# Designing a minibinder against 7,8-dihydroneopterin aldolase

The target is 7,8-dihydroneopterin aldolase from Halanaerobium, an enzyme of folate biosynthesis. The binding site combines a largely hydrophobic, proline-rich loop with strands that expose a tyrosine and an arginine, and a polar stretch nearby.

Target sequence: MKNSIALNEMIFYAYHGVRECEKEQGQRFILNFKAEVDFEAAAVNDDLNKTVSYSEVYKVIRKIVEGNKYDLLESLAYKIICDLFTEFSLLDEIEIEVKKPMVPIPGILSSASVKMSRRRTEVEQNA

Starting binder, a helical protein of 84 residues: MTREEAERILANQYKHMMEDVEYKVEIMGMDYQKAFDEVLEGYIKMFEGEEWFDEVLEEVGEKAEGVPKSVLRRLLRARRRRRQ

A model of the two together, with the target as the first chain:
Amino acid sequence: MKNSIALNEMIFYAYHGVRECEKEQGQRFILNFKAEVDFEAAAVNDDLNKTVSYSEVYKVIRKIVEGNKYDLLESLAYKIICDLFTEFSLLDEIEIEVKKPMVPIPGILSSASVKMSRRRTEVEQNA
Amino acid sequence: MTREEAERILANQYKHMMEDVEYKVEIMGMDYQKAFDEVLEGYIKMFEGEEWFDEVLEEVGEKAEGVPKSVLRRLLRARRRRRQ
Repeated sequence: MKNSIALNEMIFYAYHGVRECEKEQGQRFILNFKAEVDFEAAAVNDDLNKTVSYSEVYKVIRKIVEGNKYDLLESLAYKIICDLFTEFSLLDEIEIEVKKPMVPIPGILSSASVKMSRRRTEVEQNA
Repeated sequence: MTREEAERILANQYKHMMEDVEYKVEIMGMDYQKAFDEVLEGYIKMFEGEEWFDEVLEEVGEKAEGVPKSVLRRLLRARRRRRQ
């Protein structure tokens, strides 16, 4: 990914998970977004209309995370990628990481995570 | 597992629990006691029936570094009810 924009460590409270208690009580999810953007024209000409707004990306991600209840974090990540490609024509490749700090295993760790990366062409071929 | 391992595992889970409580209070504007009770109940339900969690509670008993006694008592009480 050559030229990119990123939103790091976005924290949301949501109700994803296969267990009923996860769906009822919820938990924090921590998301990392990174995307390839050809913003050379924006950079050269100081032109806001030739790049992607961090705040608009955040709003789309928040709406998906807080407005859905997926069993699988893979499904959540996939939905985010698909919707971001639809909403932002300048994105060529998107990487989403979804981290959950509450991991029901006998261990000491900060989180478990799912990371998904797709090029726009990969998503359009499967649609 | 050793007592020290059990204490570290439990303290790690308690830390994540309290981060959820803090988020509910500070960001979502929830009453502290309500947030605490909801999150703790969710953690109890998440771990009930897990053999490793029962083992952790047996090893630490009534005192675990990094976990308030009141929380530990609620975890132990929940386990006793399940075993009855």

Nothing here was measured in a laboratory: the structures and the effects on binding are all computed.

At the start, binder helix 1 runs along the target loop from Pro101 to Ser110 and reaches the target's strand residues Tyr13 and Arg28. Helix 2, helix 3 and the loop between them cover target Arg19, Met102 and Pro104. Each step makes one or two replacements in the working design, the best one so far, and is compared with it. Target residues are always marked as such, and all others belong to the binder.

## Helix 1 across the loop and strands

Step 1. What does Asn12→His do in helix 1?

Result: Predicted binding is essentially unchanged, and Asn12 stays. Both side chains rest against target Ile108. Histidine adds a hydrogen bond to the backbone of target Leu109, but Arg8 loses its contact with target Ile108, so gain and loss may cancel.

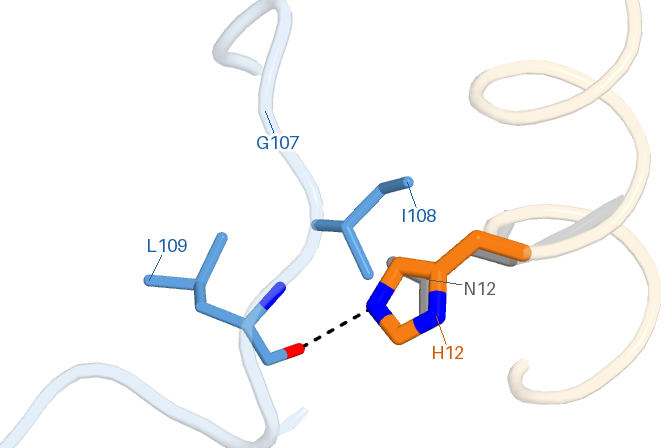
Asn12→His beside target Gly107, Ile108 and Leu109, with the old side chain in gray, the new one in orange and target residues in blue. The close-ups each come from a single predicted structure, whose polar contacts are dashed; some don't hold up in repeat predictions, and the text doesn't count them.

Step 2. How does Glu19→Gly, farther along helix 1, affect the complex?

Result: Predicted affinity increases, and Gly19 enters the working design. Glutamate forms a salt bridge with target Arg28, which glycine only grazes. However, the backbone of His16 gains a hydrogen bond to that arginine, and Asp20 still pairs with its charge. Removing the side chain may let the arginine settle closer to the helix.

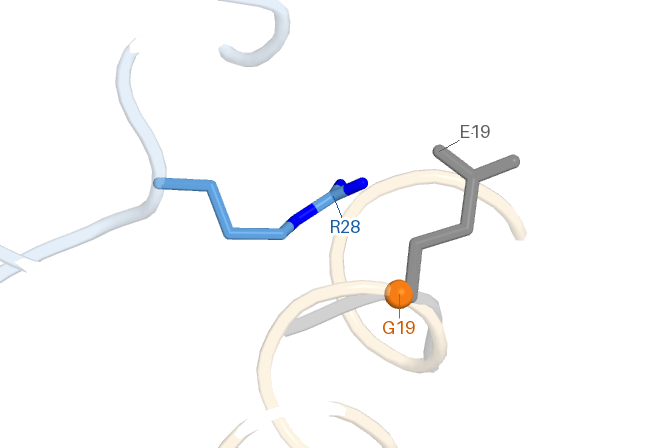
Glu19→Gly next to target Arg28.

Step 3. What follows from Gly19→Asp/Asp20→Trp, at adjacent positions in helix 1?

Result: The design ranks far lower and is discarded. Asp20 lies against target Tyr13 and holds target Arg28 through both a salt bridge and a hydrogen bond to its backbone. The variant cannot be placed reliably on the target, so its contacts are unknown. Losing Asp20, adding a bulky ring and refilling position 19 could each contribute.

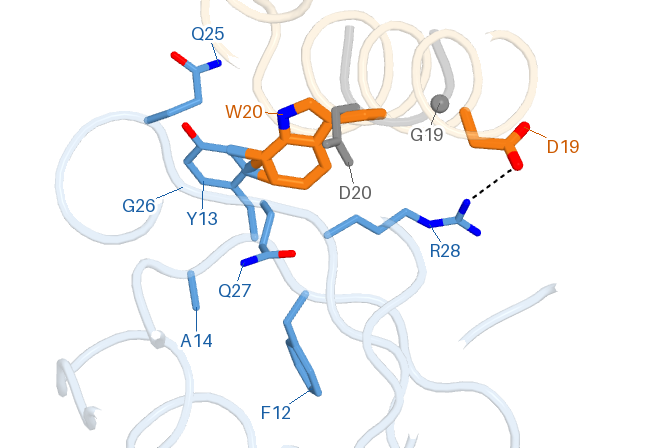
Gly19→Asp/Asp20→Trp with nearby target residues, including Tyr13, Gln27 and Arg28.

Step 4. How does Gln13→Val fare where helix 1 faces the target loop?

Result: Predicted binding is reduced, so Gln13 remains. Glutamine hydrogen-bonds to the backbone of target Val103, whereas valine makes a nonpolar contact with target Met102. New contacts from His16 to target Met102 and from Glu50 to target Pro104 apparently do not compensate. Exposed loop backbone needs polar partners, and a valine side chain cannot be one.

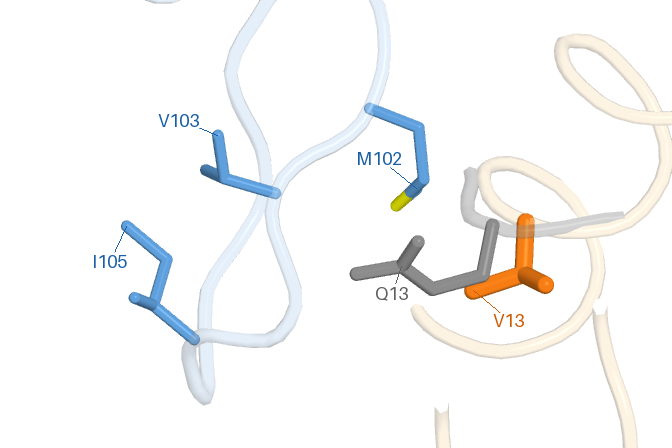
Gln13→Val among target Met102, Val103 and Ile105.

## The proline-rich loop and its surroundings

Step 5. What is the effect of Trp52→Met in helix 3?

Result: Predicted affinity decreases sharply, and Trp52 is retained. Its indole spans target Pro104, Ile105 and Pro106, while methionine reaches only the last of these. Ile9 picks up a contact with target Gly107, but that seems a poor exchange. Proline rings stack well on aromatic faces, which a thin, flexible side chain cannot imitate.

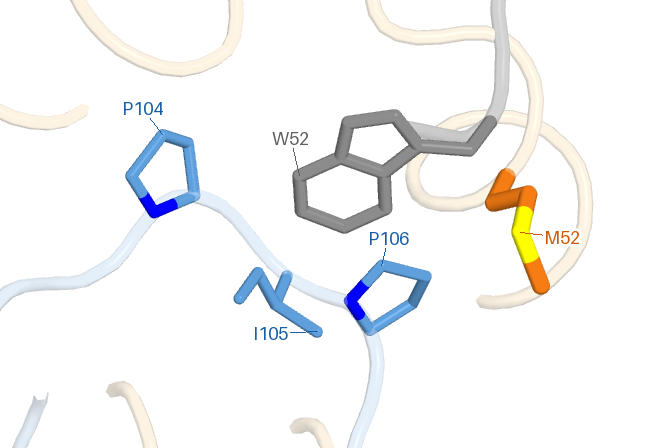
Trp52→Met against target Pro104, Ile105 and Pro106.

Step 6. Where does Met28→Arg/Tyr43→Phe, in helices 1 and 2, leave the design?

Result: It ranks about level, and neither replacement is adopted here. Met28 leans on target Tyr13, while the new arginine only brushes target Tyr13 and Glu66. Position 43 meets target Met102 with or without its hydroxyl, suggesting that the ring supplies this contact. Ile9 again gains a contact with target Gly107.

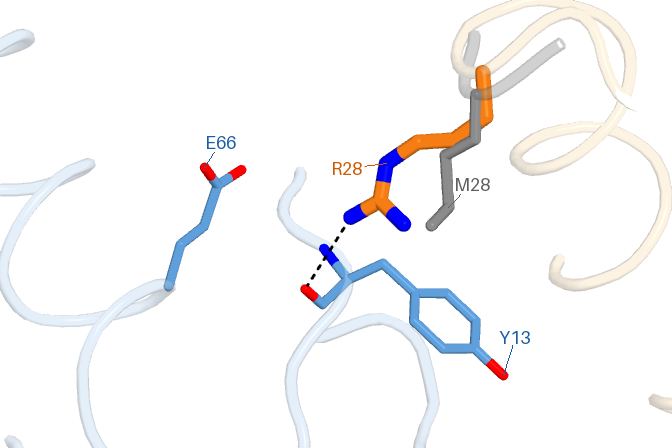
Met28→Arg near target Tyr13 and Glu66.

Step 7. What happens with Met46→Tyr/Glu50→Tyr, in helix 2 and the loop after it?

Result: The pair is computed to be favorable, and both tyrosines are carried forward. Tyr46 preserves methionine's contacts with target Cys21, Glu22, Met102 and Pro104, and its backbone still bonds to target Arg19. Tyr50 exchanges a salt bridge with that arginine for a hydrogen bond and also lies against target Pro104. Ile9 now touches target Gly107.

Tyrosine can serve a polar partner while covering nonpolar surface, which may suit this mixed patch. The contributions of the two replacements cannot be separated.

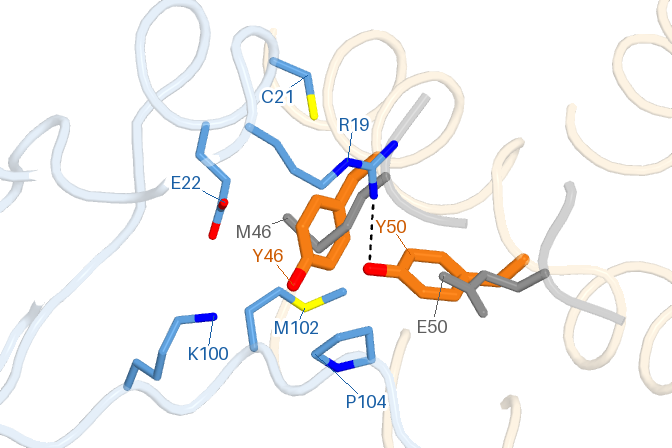
Met46→Tyr/Glu50→Tyr around target Arg19, Cys21, Glu22, Met102 and Pro104.

## Around target Tyr13 and Gln25

Step 8. How does the complex respond to Tyr23→Arg/Val39→Leu, in helices 1 and 2?

Result: The pair is predicted to destabilize it severely and is dropped. Tyr23 nestles among target Ile11, Phe12, Tyr13 and Arg28. Arginine bonds to the backbone of target Ile11, but loses target Phe12 and brings positive charge beside target Arg28. Leu39 makes fuller contact with target Gln25 than valine does.

Other contacts shift too: Asp20 and Met28 leave target Tyr13 as Ile27 reaches it, and Tyr46 leaves target Met102. Loss of the ring and charge repulsion are plausible causes, although Leu39 may share the responsibility.

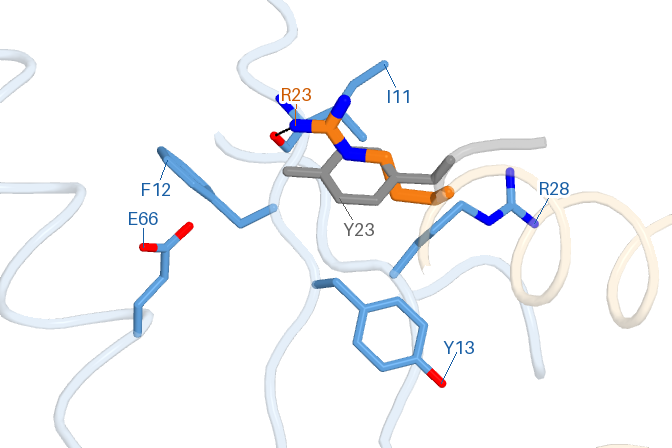
Tyr23→Arg with target Ile11, Phe12, Tyr13 and Arg28.

Step 9. What comes of Met28→His/Glu38→Tyr, also in helices 1 and 2?

Result: Predicted affinity holds about steady, so the working design stands. Histidine, like methionine, contacts target Tyr13. Glu38 scarcely reaches target Gln25, whereas Tyr38 rests on it and forms hydrogen bonds with target Glu24 and Gln25. These added contacts do not explain the neutral outcome, though the cost of displacing water from polar groups might offset them.

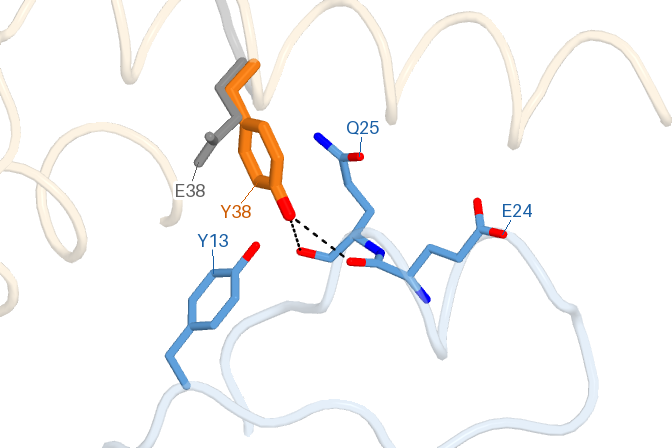
Glu38→Tyr with target Tyr13, Glu24 and Gln25.

## Helix 1 and the target loop's backbone

Step 10. How does Ile9→Met/Tyr43→Phe, in helices 1 and 2, compare?

Result: Predicted binding is improved, and both replacements join the working design. Met9 keeps isoleucine's contacts with target Pro106 and Gly107 and extends to target Ile108. Phe43 stays against target Met102. His16 gains a contact with that methionine and a hydrogen bond to the backbone of target Pro101, while Tyr46 loses target Cys21.

A longer, unbranched chain at position 9 may follow the loop more closely. Phe43 is also part of the neutral pair in step 6, but neither replacement is tested alone.

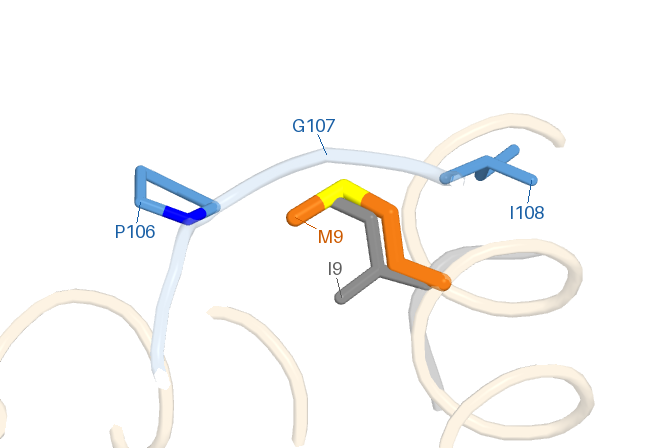
Ile9→Met along target Pro106, Gly107 and Ile108.

Step 11. What does Gln13→Lys change in helix 1?

Result: Lysine is predicted to stabilize the complex and is kept. Glutamine bonds only to the backbone of target Val103. Lysine bonds to the backbones of target Val103, Ile105 and Gly107 and lies against target Met102, although His16 gives up its bond to target Pro101. An ammonium group can donate hydrogen bonds in several directions, so it probably suits a cluster of carbonyl oxygens in this loop.

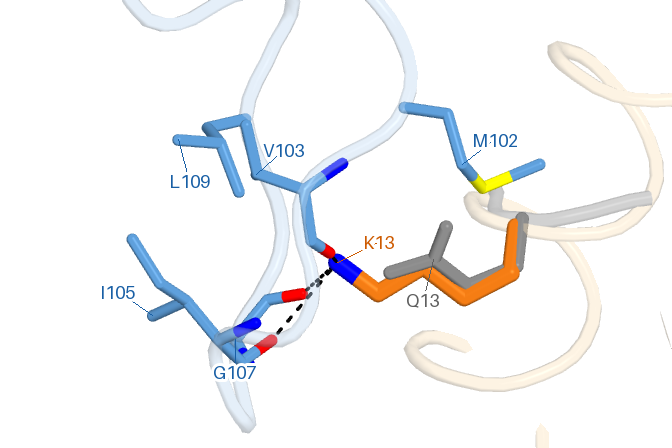
Gln13→Lys among target Met102, Val103, Ile105 and Gly107.

Step 12. What is the outcome of Lys13→His/Tyr50→Glu, in helix 1 and the binder's loop?

Result: The variant ranks lower, leaving Lys13 and Tyr50 in place. Of lysine's contacts, histidine retains only the bond to target Val103. Glu50 restores the salt bridge with target Arg19, but both it and Phe47 lose touch with target Pro104, even as Tyr46 broadens its contacts. Either the reduced backbone bonding or the thinner cover over the proline could account for the decline.

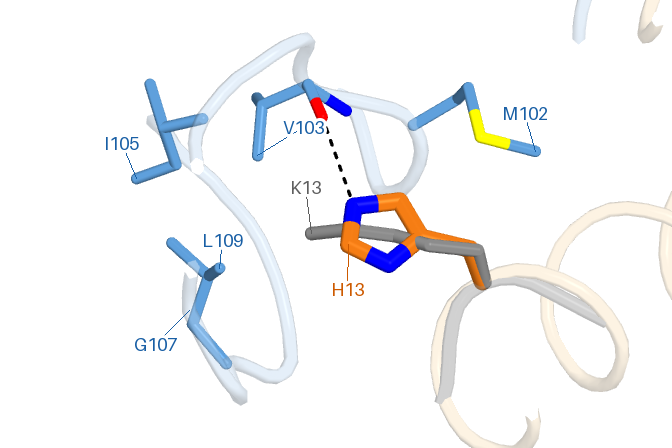
Lys13→His facing target Met102, Val103, Ile105 and Gly107.

Step 13. How does His16→Tyr fare in the middle of helix 1?

Result: The replacement is computed to be unfavorable, and His16 stays. Tyrosine maintains the contacts with target Pro101 and Ser110, and its backbone still bonds to target Arg28. It loses the hydrogen bond to the backbone of target Leu109, and neither it nor Lys13 now touches target Met102. Histidine's compact ring seems to place a donor where tyrosine cannot.

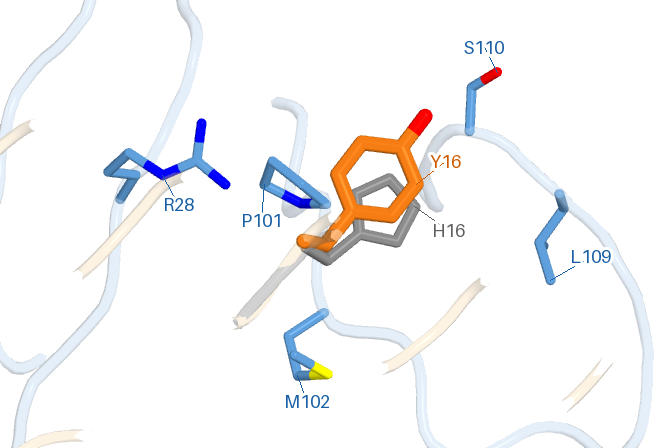
His16→Tyr with target Arg28, Pro101, Met102, Leu109 and Ser110.

## From the strands to the loop's prolines

Step 14. What does Asp20→Gln do where helix 1 crosses the target's strands?

Result: Predicted affinity decreases, so Asp20 is retained. Glutamine fits against target Tyr13, Gln27 and Arg28, but makes neither the salt bridge nor the hydrogen bond to the arginine's backbone. His16 also loses its bond to that arginine, and Lys13 parts from target Met102. A short, negatively charged side chain appears to organize this polar network.

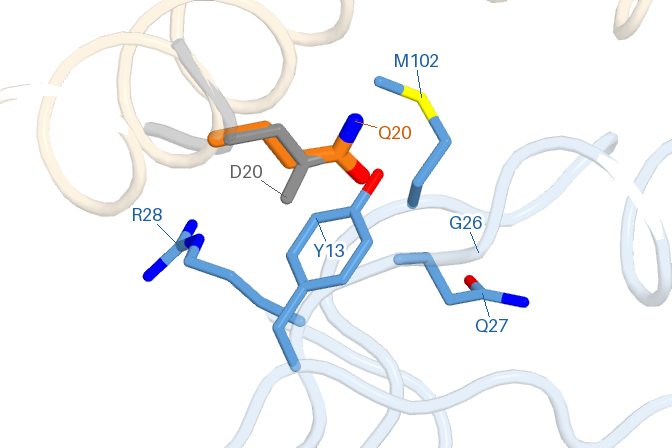
Asp20→Gln beside target Tyr13, Gln27 and Arg28.

Step 15. Where does Met9→Tyr/Lys13→Ile, both in helix 1, place the design?

Result: Predicted binding is greatly reduced, and the pair is rejected. Met9 at this stage touches target Pro106 and Gly107, to which tyrosine adds target Ile108. Ile13 keeps the contact with target Met102 but forfeits all of lysine's hydrogen bonds to the loop. This echoes valine in step 4, though a penalty from Tyr9 cannot be excluded.

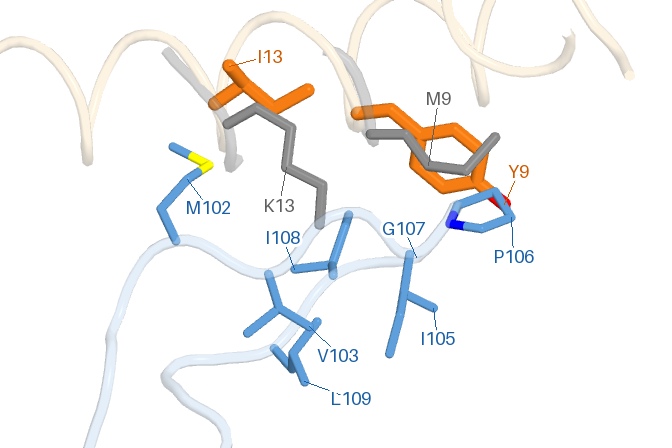
Met9→Tyr/Lys13→Ile along the target loop, including Met102, Val103, Pro106 and Ile108.

Step 16. What follows from Lys24→Met/Trp52→His, in helices 1 and 3?

Result: The combination is computed to be strongly unfavorable and is set aside. Met24 contacts target Tyr13 as lysine does. His52 reaches target Pro106 but loses target Pro104 and Ile105. Phe47 also leaves target Pro104, Tyr50 loses its hydrogen bond to target Arg19, and Lys13 leaves target Met102. The resemblance to step 5 suggests that tryptophan's breadth matters, although Met24 is not tested separately.

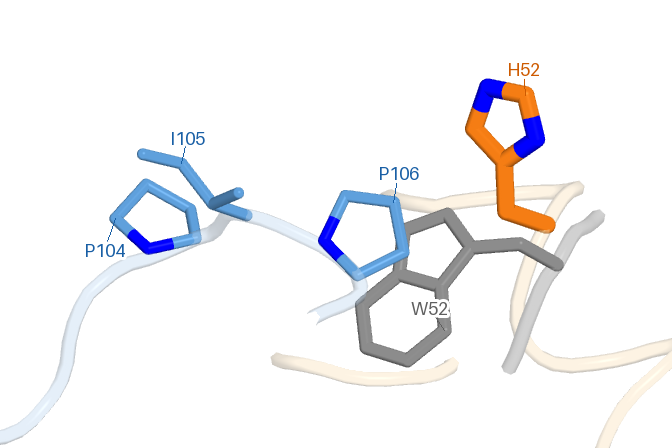
Trp52→His against target Pro104, Ile105 and Pro106.

## The whole interface

The best design overall is the one from step 11. It carries Ile9→Met/Gln13→Lys/Glu19→Gly/Tyr43→Phe/Met46→Tyr/Glu50→Tyr, ranks far higher than the start and has a confidently predicted interface.

Final binder: MTREEAERMLANKYKHMMGDVEYKVEIMGMDYQKAFDEVLEGFIKYFEGYEWFDEVLEEVGEKAEGVPKSVLRRLLRARRRRRQ

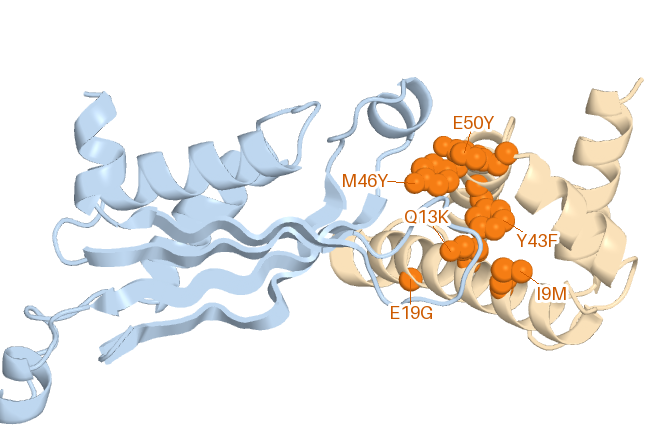
The final complex, with the target in pale blue, the binder in pale orange and the side chains that differ from the start as orange spheres.

On the target's loop, the predictions favor hydrogen-bond donors for the backbone and broad nonpolar cover for the side chains. Lys13 and His16 serve as donors, joined in the final model by Asn12. Trp52 spans target Pro104 to Pro106, with Met9, Phe43, Tyr46, Phe47 and Tyr50 covering more of the loop. The two tyrosines also engage target Arg19. The replacements at 9 and 43, and at 46 and 50, are supported only as pairs.

On the strands, the predictions favor an aspartate at 20 for target Arg28, glycine beside it at 19, and probably an aromatic ring at 23. Positions 12, 28 and 38 appear more tolerant.

The models argue against nonpolar branched residues at 13, tyrosine at 16, loss of the acid at 20, smaller side chains at 52 and, less certainly, positive charge at 23. Extra contacts alone do not ensure higher predicted affinity, so judge each replacement by what it displaces as well as by what it adds.